Scientist: The target is a GIY-YIG nuclease family protein from a Verrucomicrobiota bacterium: MPRDYDFWIYIVTNRNHSVLYIGVTNRLSRRVWEHREGIGAGFAADYRCKKLIYYEHYRDIRDVLARESQLKKWSRAKKVALIDRFNPSWLDLGIDVLQDR

The starting minibinder is: MPRLSPRQRRRLRRRIRRARRSSNRALRALLRQLIAGGASDAVIDAFLDIMAEEGYDDPLFDDQ

Co-folded model of the target and the binder:
Amino acid sequence: MPRDYDFWIYIVTNRNHSVLYIGVTNRLSRRVWEHREGIGAGFAADYRCKKLIYYEHYRDIRDVLARESQLKKWSRAKKVALIDRFNPSWLDLGIDVLQDR
Amino acid sequence: MPRLSPRQRRRLRRRIRRARRSSNRALRALLRQLIAGGASDAVIDAFLDIMAEEGYDDPLFDDQ
């Protein structure tokens, strides 16, 4: 088995940006597609969080899980500030991610 | 890079399956516990390989 794993932490939001959902995945494009199609259960599906607005790539599971814990402890204001620096226009990044799969 | 023995790998697989039957959250908790306990790279690699073999890897990374 290869040791070259890829992990992403990402944030999806709904149409009016009222909900921020933090997720972790080993296949960002598949996960983004699932969100956009409404596939699955849970918080993101219940609130129609389909718009990818932030992501980070990691190669080590320890690092991505630590980042997830950190981000989930942040206030909404801190998460918004992070998104504003990365994606100031709050563009749907999922369009590009799906094209690169 | 040292690998787990077949017996160690089977024991780890049983722990993974048991946690997954309970919930994805329990499976993630097991991984976090192993990391916190200082699990070797061999253990972590085996965990990830077993997840892929069992088809659990993406559910592991969802927030439940």

Colleague: All structures and outcomes here are computed predictions, untested by experiment.

Scientist: What happens to binding with arginine 32 to tyrosine, aspartate 45 to glycine and aspartate 62 to proline? Binder Arg32 contacts target Leu65, Glu68 and Ser69; both aspartates only graze the target.

Colleague: Predicted binding weakens, and the binder sits differently. Its Tyr32 keeps Leu65 but loses the Glu68 salt bridge and Ser69 hydrogen bond, which may contribute.

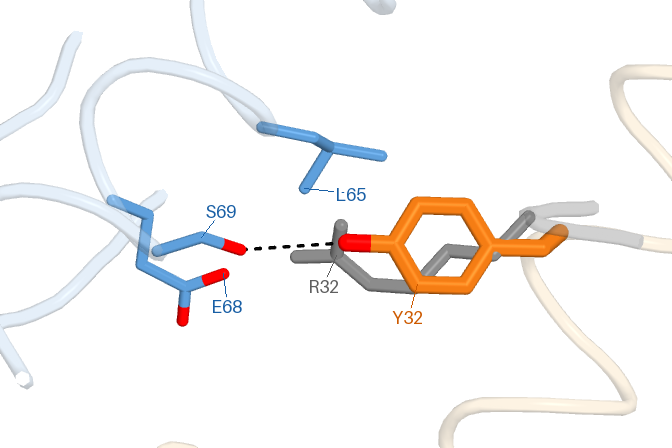
Arginine 32 to tyrosine, old side chain gray and new orange, with target Leu65, Glu68 and Ser69 in blue. Throughout, dashed lines are the polar contacts of just the one model drawn; the text goes by what most predictions agree on, which may be fewer bonds.

Scientist: How does a candidate with leucine 31 to valine, isoleucine 44 to tryptophan and aspartate 58 to valine stack up? The leucine touches target Ile61 and Leu65, the isoleucine Arg62, and the aspartate Thr25, Arg30 and Arg31.

Colleague: Far behind the start in predicted binding, with no reliable placement to show which mutation is responsible.

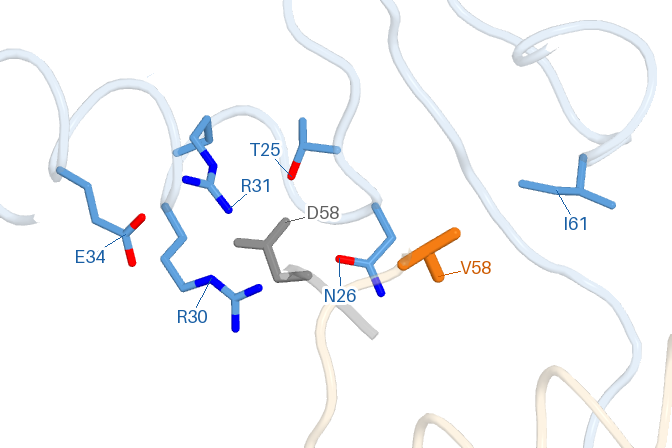
Aspartate 58 to valine, overlaid on the earlier pose, near target Thr25, Arg30 and Arg31.

Scientist: Do leucine 31 to histidine, aspartate 41 to arginine and aspartate 57 to alanine make a better or worse binder? Besides that leucine's packing, they involve a salt bridge to target Arg62 and a hydrogen bond to Asn26, respectively.

Colleague: A far worse one, as predicted, with uncertain docking. Polarity against a hydrophobic patch and arginine facing arginine could both hurt.

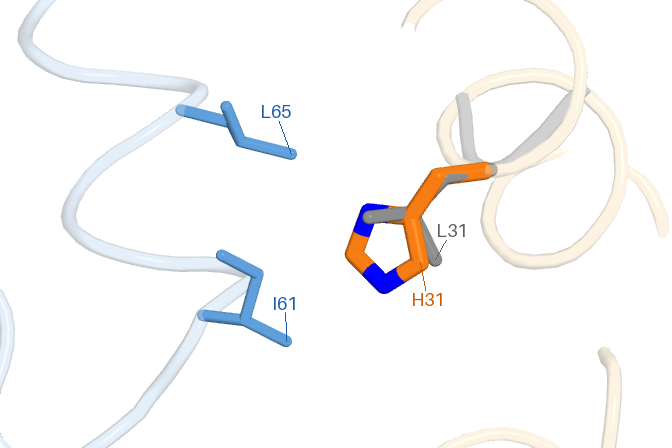
Leucine 31 to histidine, overlaid on the earlier pose, beside target Ile61 and Leu65.

Scientist: Does binding improve with leucine 31 to phenylalanine, isoleucine 35 to methionine and proline 59 to isoleucine? Binder Leu31 covers that patch, Ile35 touches target Arg62, and the proline has no lasting contact.

Colleague: No, predicted binding declines. The methionine keeps Arg62, but the phenylalanine touches only Ile61, and binder Arg28 loses its salt bridge to target Glu68. The larger ring may displace the second helix.

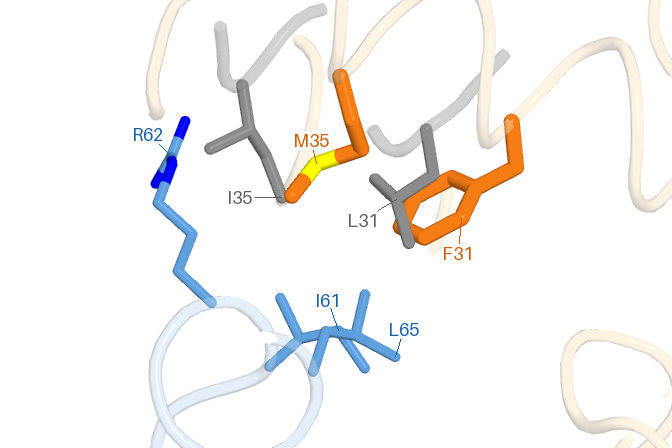
Leucine 31 to phenylalanine and isoleucine 35 to methionine, with target Ile61, Arg62 and Leu65.

Scientist: What happens with alanine 52 to histidine? The alanine has no consistent target partner.

Colleague: Predicted binding is roughly unchanged. The histidine rests against target Arg3, apparently adding little.

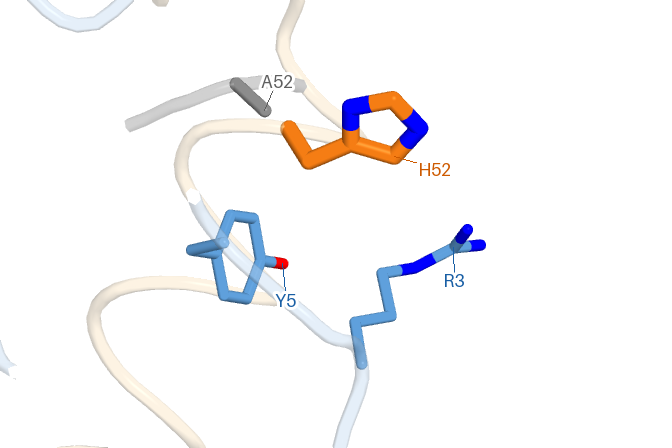
Alanine 52 to histidine, with target Arg3 and Tyr5.

Scientist: How does leucine 48 to tyrosine compare? The leucine nestles against target Tyr5, Phe7 and Ile61.

Colleague: It falls behind in modelled binding. Tyrosine keeps both aromatic partners but loses Ile61, suggesting its rigid ring fits less well.

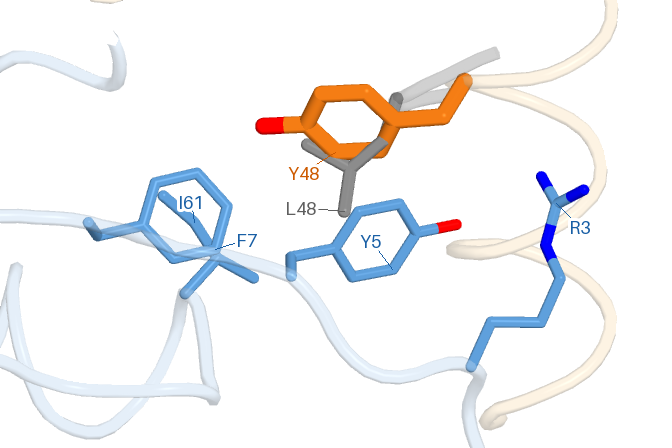
Leucine 48 to tyrosine, with target Tyr5, Phe7 and Ile61.

Scientist: Is the binder better or worse with just leucine 31 to tyrosine, where leucine meets target Ile61 and Leu65?

Colleague: It is predicted to be far worse, without a dependable pose. That hydrophobic spot probably cannot accommodate a large ring with a polar tip.

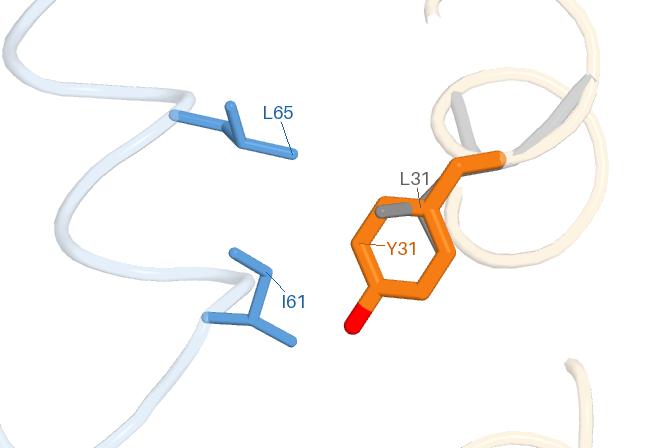
Leucine 31 to tyrosine, overlaid on the earlier pose, beside target Ile61 and Leu65.

Scientist: Does aspartate 57 to leucine improve binding? The aspartate hydrogen-bonds to target Asn26.

Colleague: Yes, predicted binding improves, making this the current lead. The leucine packs against target Tyr5 and Asn26. Binder Ala52 also reaches Tyr5, while binder Asp58 trades its hydrogen bond with target Thr25 for a salt bridge with Arg27. Covering the tyrosine ring with nonpolar groups plausibly helps.

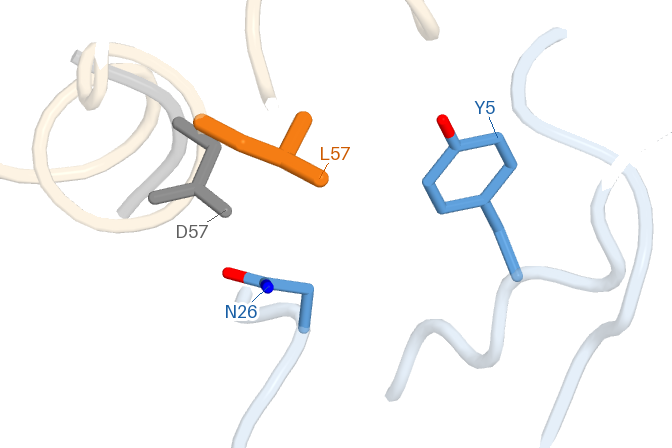
Aspartate 57 to leucine, with target Tyr5 and Asn26.

Scientist: What happens if we add aspartate 58 to phenylalanine? The aspartate now pairs with target Arg27 and Arg31.

Colleague: Computed binding gets weaker and the pose changes. Phenylalanine merely brushes target Tyr21; the lost charge pairing probably helps position this helix.

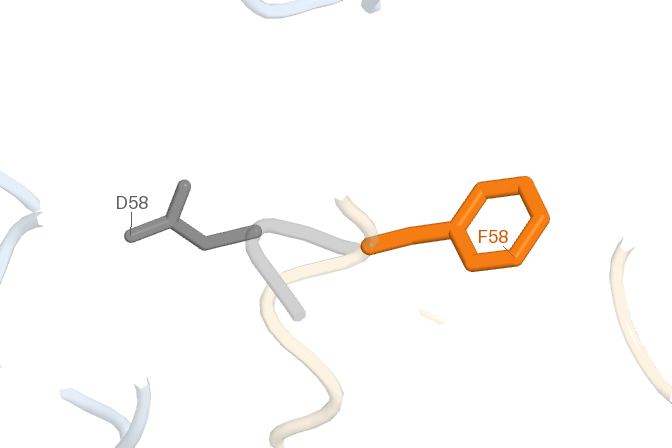
Aspartate 58 to phenylalanine, with the old binder overlaid on the new pose.

Scientist: How do arginine 11 to glutamate, leucine 57 to aspartate and aspartate 62 to glutamate stack up together? The arginine has no stable target contact, the leucine covers target Tyr5 and Asn26, and the aspartate pairs with target Arg31.

Colleague: Behind the current lead in predicted binding. Binder Asp57 pairs with target Arg30, but the Tyr5 packing from positions 52 and 57 disappears, and binder Glu62 only skims target Tyr21 and Arg31. Undoing the leucine likely contributes.

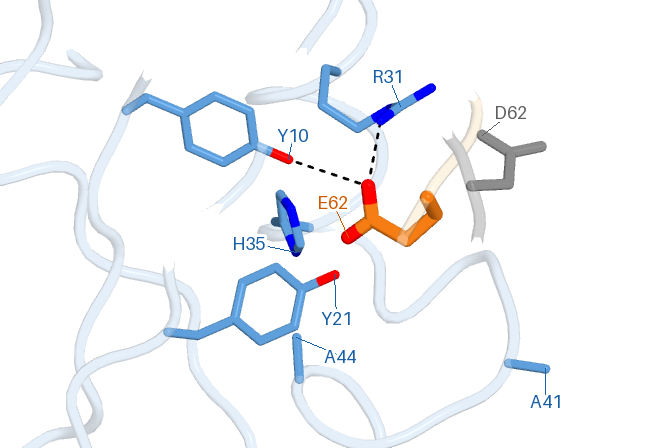
Aspartate 62 to glutamate, with target residues including Tyr21 and Arg31.

Scientist: Do leucine 31 to phenylalanine, leucine 48 to histidine and phenylalanine 61 to glutamate make it better or worse? All three original residues touch target Ile61, and the phenylalanine also meets Phe7, Val24 and Thr25.

Colleague: Far worse in the prediction, with no trustworthy arrangement. Putting polar and charged groups into the hydrophobic centre is a likely cause.

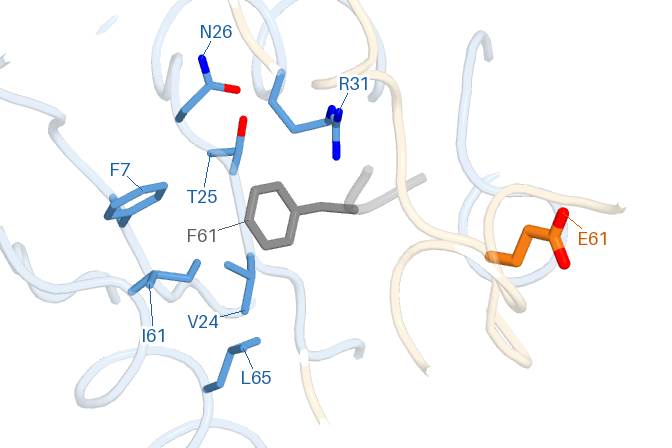
Phenylalanine 61 to glutamate, overlaid on the earlier pose, near target Phe7, Val24, Thr25 and Ile61.

Scientist: Does leucine 48 to methionine improve binding, where leucine contacts target Tyr5, Phe7 and Ile61?

Colleague: No, predicted binding is on a par, so leucine stays. Methionine keeps all three partners, perhaps because its flexible chain adapts where tyrosine cannot.

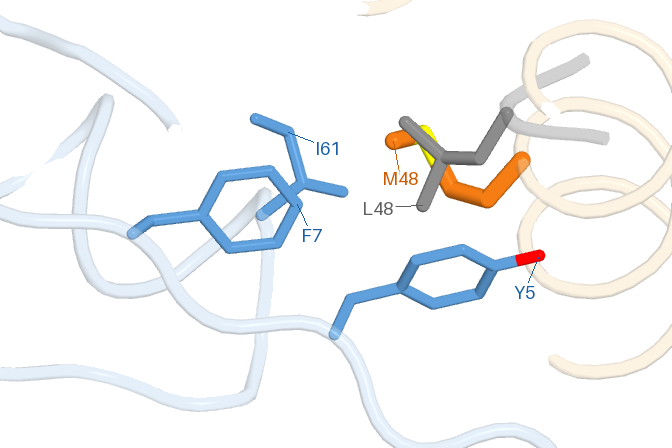
Leucine 48 to methionine, with target Tyr5, Phe7 and Ile61.

Scientist: What happens with phenylalanine 61 to glycine? The ring lies against target Phe7, Val24, Thr25 and Ile61.

Colleague: Binding is expected to weaken. Glycine hardly reaches Val24, presumably leaving the ring's space unfilled.

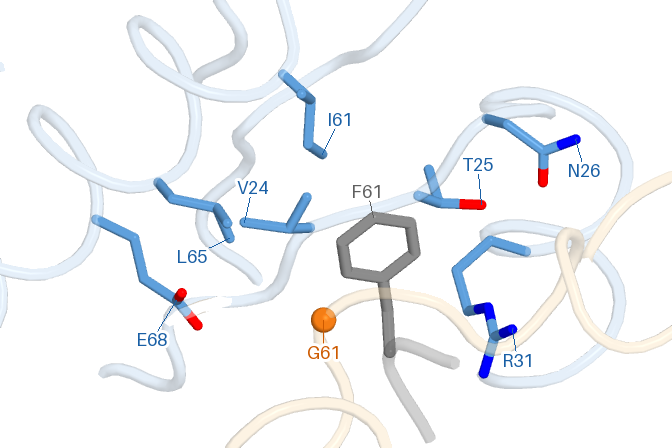
Phenylalanine 61 to glycine, near target Val24, Thr25 and Ile61.

Scientist: How does a candidate with aspartate 45 to glutamine, alanine 52 to histidine and aspartate 62 to glutamate compare? The originals respectively graze target Pro2, touch Tyr5 and pair with Arg31.

Colleague: It moves ahead in predicted binding and becomes the current lead. Binder Gln45 packs against target Pro2 and hydrogen-bonds to Arg3's backbone. The histidine hydrogen-bonds to Arg3 and lies against it and Tyr5, while the glutamate only brushes Arg31. A fuller grip on the target's N-terminal loop may explain the gain, but no single mutation earns the credit; the histidine alone makes little difference to the starting design.

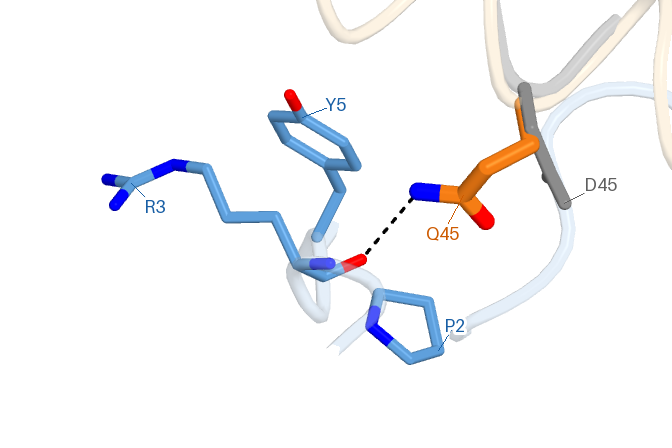
Aspartate 45 to glutamine, with target Pro2, Arg3 and Tyr5.

Scientist: Does proline 59 to leucine make a better or worse binder? The proline has no persistent target contact.

Colleague: A better one by prediction, and it becomes the current lead. Leucine finds no steady partner either, so contacts don't explain this. Removing proline might stabilize the fourth helix, although the earlier candidate with isoleucine here, among other mutations, fares worse.

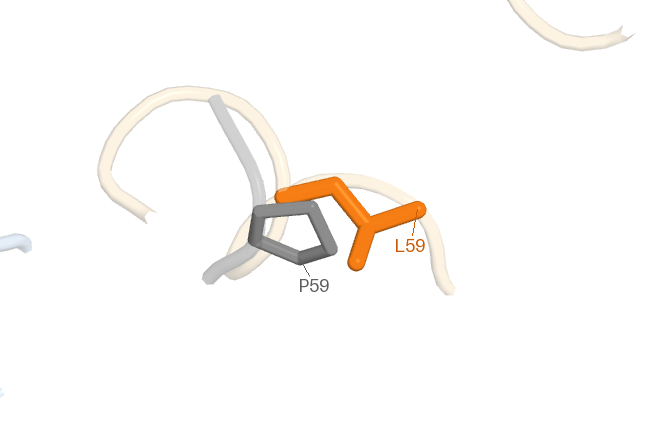
Proline 59 to leucine on the binder.

Scientist: Does serine 22 to phenylalanine improve binding? The serine, in the first helix, makes no regular target contact.

Colleague: No, modelled binding stays comparable, probably because phenylalanine doesn't engage the target either. Serine stays.

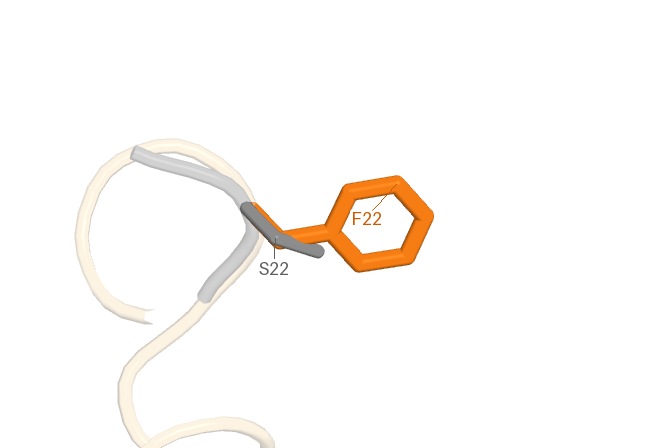
Serine 22 to phenylalanine on the binder.

Scientist: Which design is best overall?

Colleague: The one carrying Gln45, His52, Leu57, Leu59 and Glu62, predicted to bind far better than the start: MPRLSPRQRRRLRRRIRRARRSSNRALRALLRQLIAGGASDAVIQAFLDIMHEEGYLDLLFEDQ

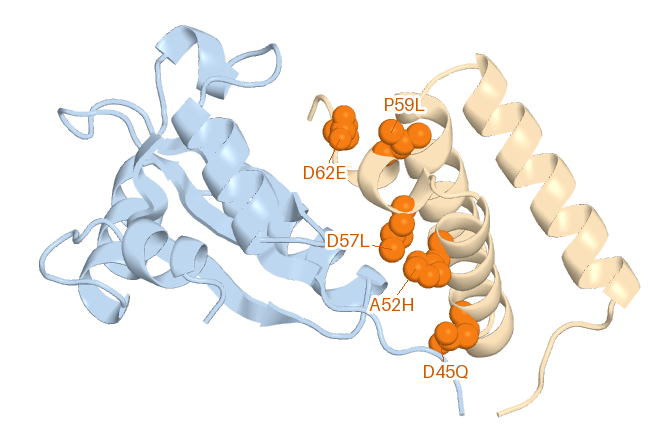
The final complex, with the target pale blue, the binder pale orange and side chains that differ from the start as orange spheres.

Scientist: What does this target want from a binder?

Colleague: The predictions favor a closely fitted hydrophobic centre: binder Leu31 against target Ile61 and Leu65, leucine or methionine at 48 against target Tyr5, Phe7 and Ile61, phenylalanine at 61 against target Phe7 and Val24, and leucine at 57 over target Tyr5.

Around it, they favor complementary charges, with binder Asp58 facing target Arg27, binder Asp41 facing target Arg62, and binder Arg28 and Arg32 facing target Glu68. The binder's Gln45 and His52, favored in combination with Glu62, supply hydrogen bonds to the target's N-terminal loop, and leucine is preferred to proline at 59. On the binder, they argue against aromatic rings at 31 and 48, removing the ring at 61, and swapping the charge at 58 for a hydrophobic group.